The starting design is a 91-residue minibinder that lays its first helix and third strand against an OmpA-like domain-containing protein from Acetobacter.

Target: MAFHFVPQSDQLSSGQEGELDKIVRKRPNGPLVIRGFGDAASLSAQDQSDAVRLGLLRAKRLASELSKRGVPAPTITVRSDAFGTGAKVIVP

Starting binder: MEEMLRKMRELAEWIAEDLGIEYVRTERVVEETDEKGRKVRFLIAEIRPKNGKPVPFSPFPEEDGPSVEIRYSPDGSNVGVRIVYRKVIEN

In silico complex, binder last:
Amino acid sequence: MAFHFVPQSDQLSSGQEGELDKIVRKRPNGPLVIRGFGDAASLSAQDQSDAVRLGLLRAKRLASELSKRGVPAPTITVRSDAFGTGAKVIVP
Amino acid sequence: MEEMLRKMRELAEWIAEDLGIEYVRTERVVEETDEKGRKVRFLIAEIRPKNGKPVPFSPFPEEDGPSVEIRYSPDGSNVGVRIVYRKVIEN
């Protein structure tokens, strides 16, 4: 399930609370994987590093939102990648 | 390549501070041949709690660039962080 953020930010765009609720209601007992993507603009070391940090912040934002809704933190794997945008929650 | 290693170390420190753990960090280089016959280099940094057991991570990334994985053991008592920079290199 894909999530959208304010460009170059870890702030979730509005109107996605229902999607979070769907994940909580439908998740099996088992690990979730959250992939955040960092909007990398170039192949430079600086841009890739900044982007991976952003992707991690995005994934942690979603992990926090799921934890507030009762998803145990140990069942959540967080991933970050420099290229791409937004984030995804993957239910194995 | 040297600048990316510096960035990976900075990132590892940033993550370790955020987790608030006393930790052990390891670094290693792995080279493999991908399914297309290309030589691929992985720069790998891992962090785990002092006295913590290693956490199993996902397979290495299939796309170039840096990636991070943070994972807990099933009981939540152990956390692992892996930073991987994948680069296709020419012979």

The binder's helix rests on the target's helical surface from A45 to K60. Its strand pairs with the target's, binder V68 and I70 making backbone hydrogen bonds to target S80 and V78. All structures and binding outcomes here are computed, not measured. Each round edits the parent, the best binder so far.

What happens with Y to W at position 72, where the tyrosine rests against target P74? Predicted binding is stronger, and W72 is carried forward. The tryptophan touches the same proline, probably covering it better with its broader ring system.

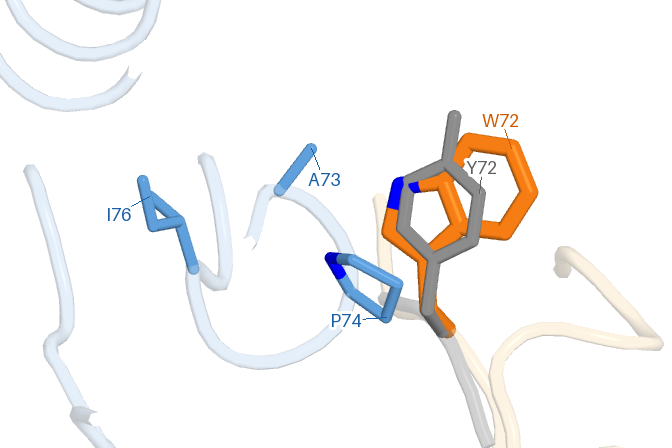
Y to W at position 72 near target A73, P74 and I76, with the old side chain gray, the new one orange and the target's residues blue. In every panel, a dashed line is a polar contact in that particular model; a bond that most other predictions lack is treated as absent in the text.

Binder E3, in the first helix, lies against target A45. What does E to R at position 3 do? Predicted binding is unchanged, and the parent stays. The arginine only grazes A45, and charge seems to matter little beside this small nonpolar residue.

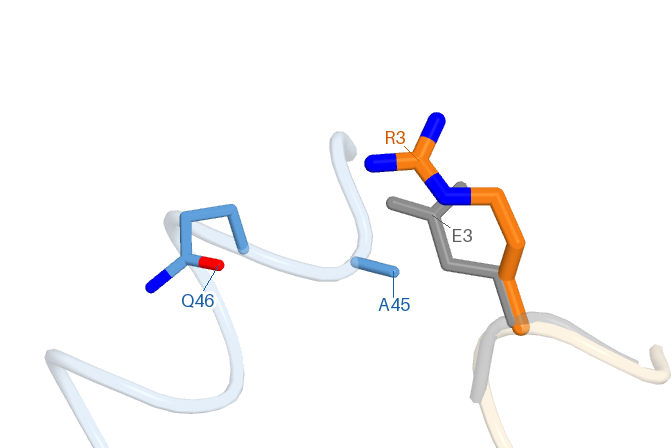
E to R at position 3, with target A45 and Q46.

How does P to F at position 66 fare, given that this strand proline touches target Q48, V52 and A82? The edit is predicted to boost binding and joins the parent. F66 reaches target S49 and makes backbone hydrogen bonds to Q48 and A82, while binder S67 settles against target D81. Unlike proline, phenylalanine has a backbone NH to donate, which likely helps extend the strand pairing.

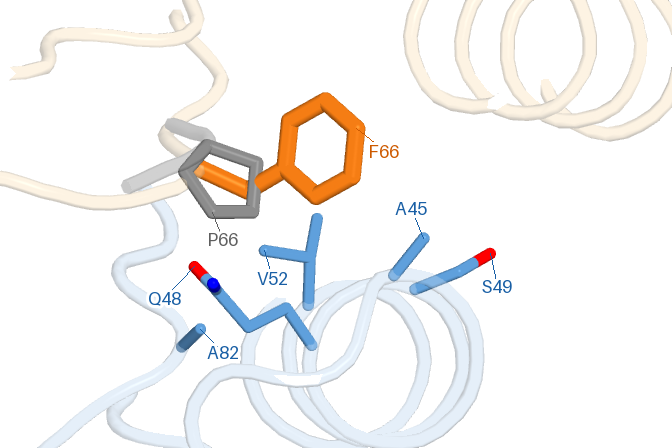
P to F at position 66 among target Q48, S49, V52 and A82.

What if a round combines E to D at position 3, K to M at 7, F to P at 66 and I to L at 70? The old residues touch, respectively, target A45; A45, Q46 and S49; Q48, S49, V52 and A82; and L56 and V78. Predicted binding is weaker, so the set is dropped. D3 loses A45, M7 cannot hydrogen-bond to Q46, P66 gives up both backbone bonds, and L70 shifts its packing from L56 to V78. Binder S67 gains hydrogen bonds, apparently too little compensation, but no single edit can be blamed.

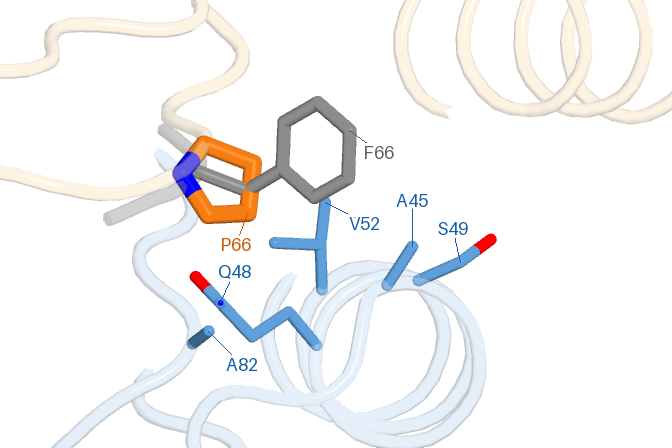
F to P at position 66 among target Q48, S49, V52 and A82.

Binder E10 and L11 both brush target R53, L11 also brushes V52, F66 holds its site, and E69 lies against target T77 and R79. What follows from E to Q at position 10, L to S at 11, F to V at 66 and E to A at 69? Predicted binding is sharply reduced, and the parent stands. Q10 loses contact, S11 and A69 hardly reach the target, V66 keeps its backbone bonds but misses S49, and binder W72 leaves target P74. Several shortened side chains may share the cost.

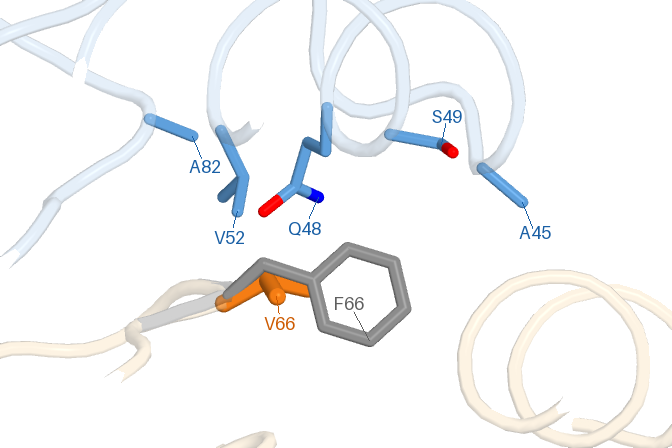
F to V at position 66 among target Q48, S49, V52 and A82.

What about D to I at position 64, a loop residue just grazing target F83? This is computed to be unfavorable and is not kept. The isoleucine only skims target L43 and F83, so it may leave a greasy side chain exposed where a polar one sat comfortably.

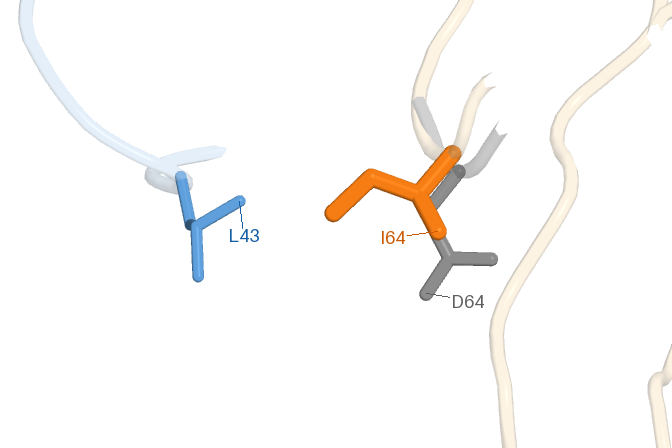
D to I at position 64, near target L43.

Binder I15 presses on target L56 from the helix. How does I to T at position 15 turn out? It is predicted to diminish binding, so I15 stays. The smaller, more polar threonine scarcely meets L56, probably weakening a hydrophobic patch, and binder S67 also loses target D81.

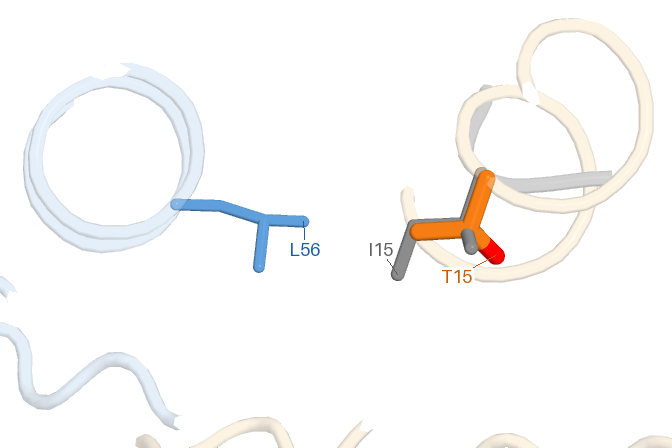
I to T at position 15, with target L56.

Does F to L at position 60 matter, in a loop without steady target contact? Predicted binding holds level, and the parent is retained. The leucine makes no lasting contact either, and binder K7 slips off target A45 at no evident cost.

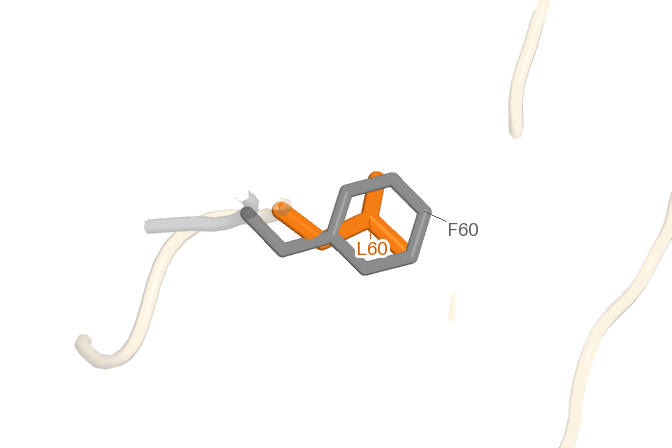
F to L at position 60, with no target residue close enough to draw.

What comes of E to K at position 69, where the glutamate lies against target T77 and R79? Predicted binding is much weaker, and the edit is discarded. The lysine keeps T77 but loses R79. A negative side chain probably suits the neighboring arginine, whereas a positive one repels it. That also fits the large drop in the round containing A69.

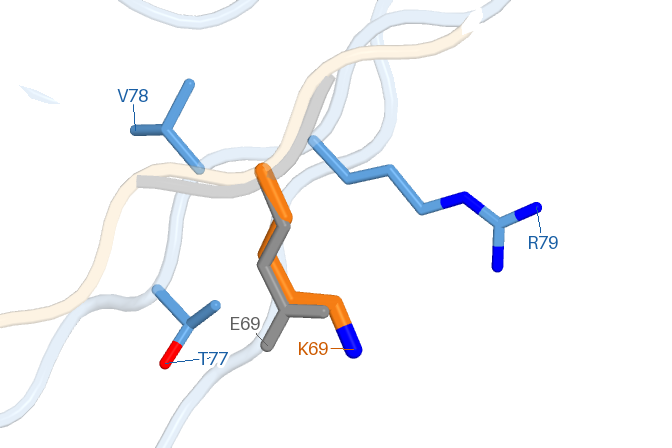
E to K at position 69, facing target T77, V78 and R79.

Binder T33, in the first strand, has no lasting contact with the target. What is the effect of T to I at position 33? Predicted binding stays about the same, as does the parent. The isoleucine likewise remains outside the interface.

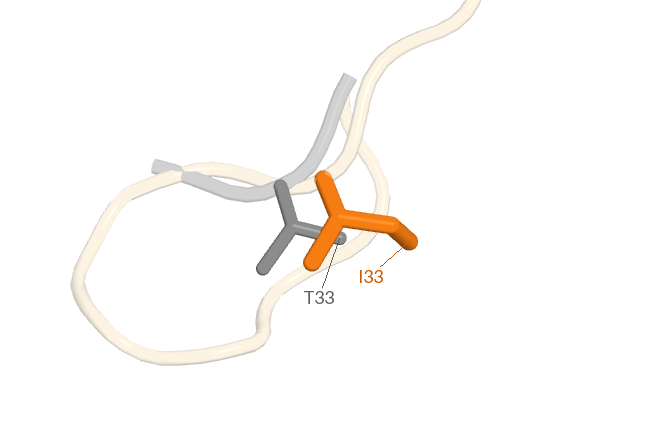
T to I at position 33, with no target residue close enough to draw.

And P to K at position 49, a second-strand residue that is also clear of the target? The edit is computed to be neutral and is left behind. The lysine finds no steady partner, which likely explains the indifference.

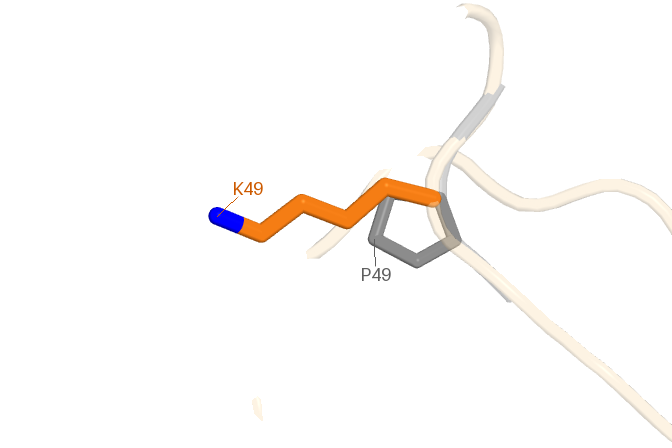
P to K at position 49, with no target residue close enough to draw.

What results from E to T at position 3, E to K at 10, D to A at 18 and F to M at 66? Beforehand, E3 touches target A45, E10 grazes R53, D18 forms a salt bridge with K60, and F66 meets Q48, S49, V52 and A82. Predicted binding is improved, and all four edits enter the parent. T3 and K10 touch only lightly, A18 loses the salt bridge, M66 keeps the phenylalanine's contacts, and binder I70 leaves target L56. These contacts do not explain the gain, and no one edit can take the credit.

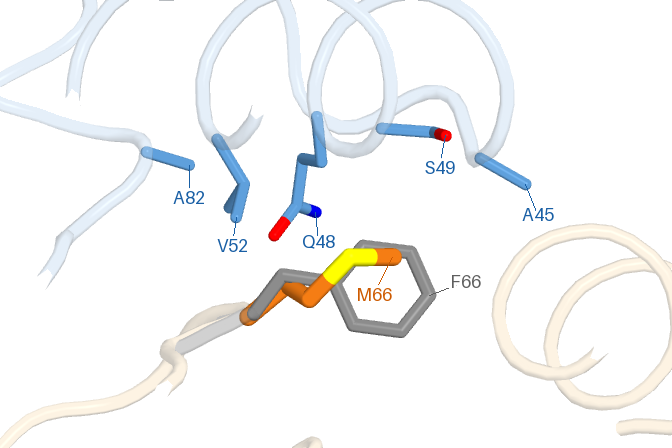
F to M at position 66 among target Q48, S49, V52 and A82.

With M66 now meeting target Q48, S49, V52 and A82, what does M to L at position 66 bring? Predicted binding is essentially unchanged, so methionine remains. Leucine reproduces the packing and both backbone bonds, suggesting that the site accepts various sizable hydrophobic side chains.

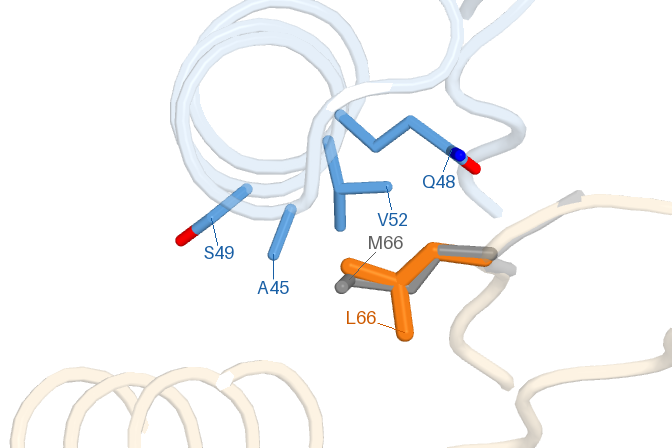
M to L at position 66 among target A45, Q48, S49 and V52.

Binder W14 covers target R53, L56 and L57, loop residue P54 has no steady contact, V68 touches target V52 and L56, and W72 rests on P74. How do W to F at position 14, P to V at 54, V to A at 68 and W to R at 72 fare together? The combination is computed to be unfavorable and is set aside. F14 retains only R53, V54 stays clear, A68 loses V52, and R72 leaves P74. Lost nonpolar packing is the likely cause, though the edits' shares are unknown.

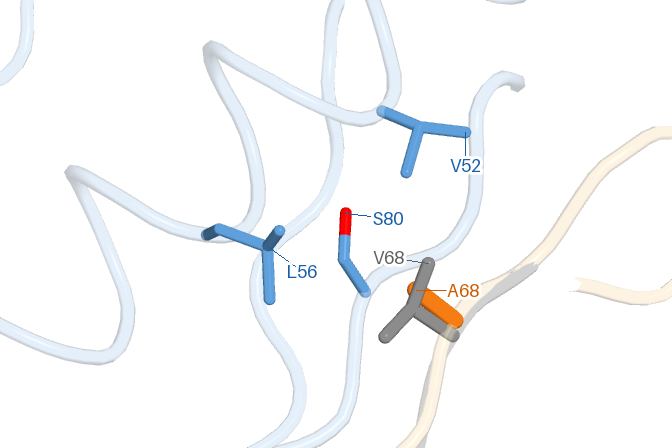
V to A at position 68, with target V52, L56 and S80.

What of L to I at position 43, D to E at 64, M to L at 66 and V to A at 68? Binder L43 sits away from the target, D64 grazes target F83, and M66 and V68 both lean on target V52. Predicted binding barely moves, and the parent is kept. The first three replacements preserve their predecessors' contacts or lack of them, while A68 loses V52 but still pairs with target S80. Binder E63 gains a salt bridge to target R35, yet also nears the like-charged D81. Alanine at 68 thus seems tolerable, at least in this company.

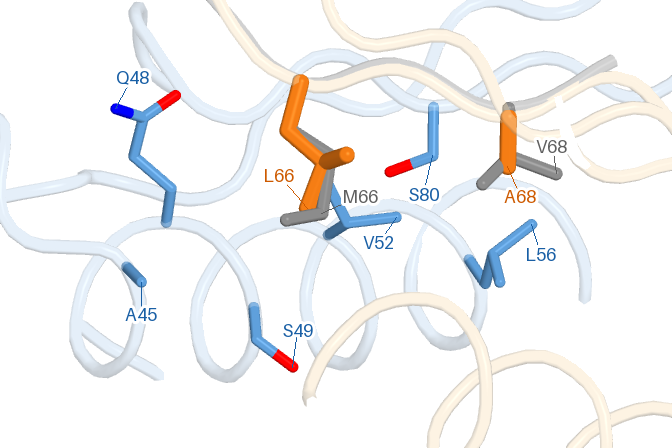
M to L at position 66 and V to A at 68, with target Q48, S49, V52, L56 and S80.

Binder S67 touches target D81, V68 meets V52 and L56, and R71 and G76 skim T77 and P74, respectively. What happens with S to Q at position 67, V to A at 68, R to Q at 71 and G to V at 76? Predicted binding is reduced, and the edits are dropped. The glutamines hydrogen-bond to D81 and T77, and V76 rests on P74, but A68 loses V52 and binder W14 loses L56. The lost packing may outweigh the additions, or the loop may need glycine's flexibility.

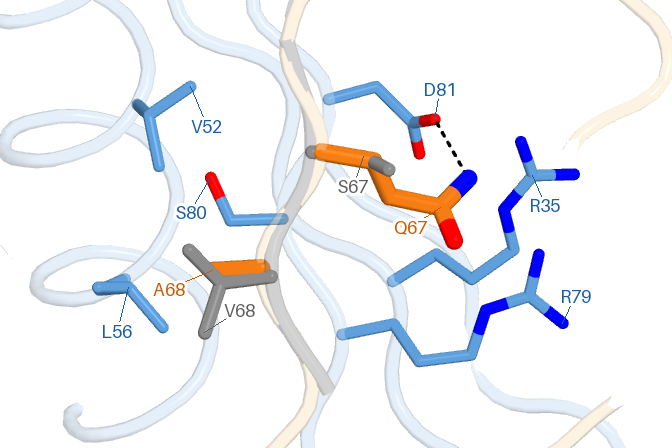
S to Q at position 67 and V to A at 68, with target V52, L56, R79, S80 and D81.

The best design overall carries T3, K10, A18, M66 and W72. Its predicted binding is far stronger than the starting design's, and its interface is modelled with confidence.

Final binder: METMLRKMRKLAEWIAEALGIEYVRTERVVEETDEKGRKVRFLIAEIRPKNGKPVPFSPFPEEDGMSVEIRWSPDGSNVGVRIVYRKVIEN

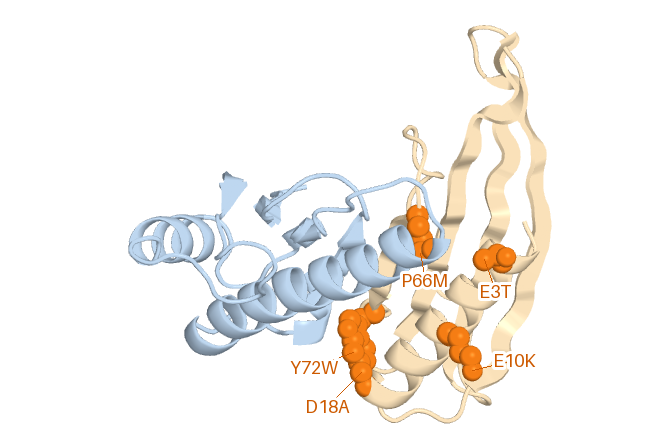
The final complex, with the target pale blue, the binder pale orange and side chains that differ from the start as orange spheres.

For this target, the predictions favor a binder strand whose positions 66, 68 and 70 pair with target A82, S80 and V78. They favor a sizable hydrophobic residue with a backbone NH at 66 (F, M or L), glutamate at 69 beside target R79, and tryptophan at 72 over target P74. On the helix, they favor isoleucine at 15 against target L56. Binder K7, L11 and W14 also carry the modelled interface, though they were edited only in groups. The edits tried away from the target make little predicted difference, and the salt bridge from position 18 appears dispensable. The predictions argue against proline at 66, positive charge at 69, isoleucine at 64, and trimming the nonpolar cover over target L56 and P74.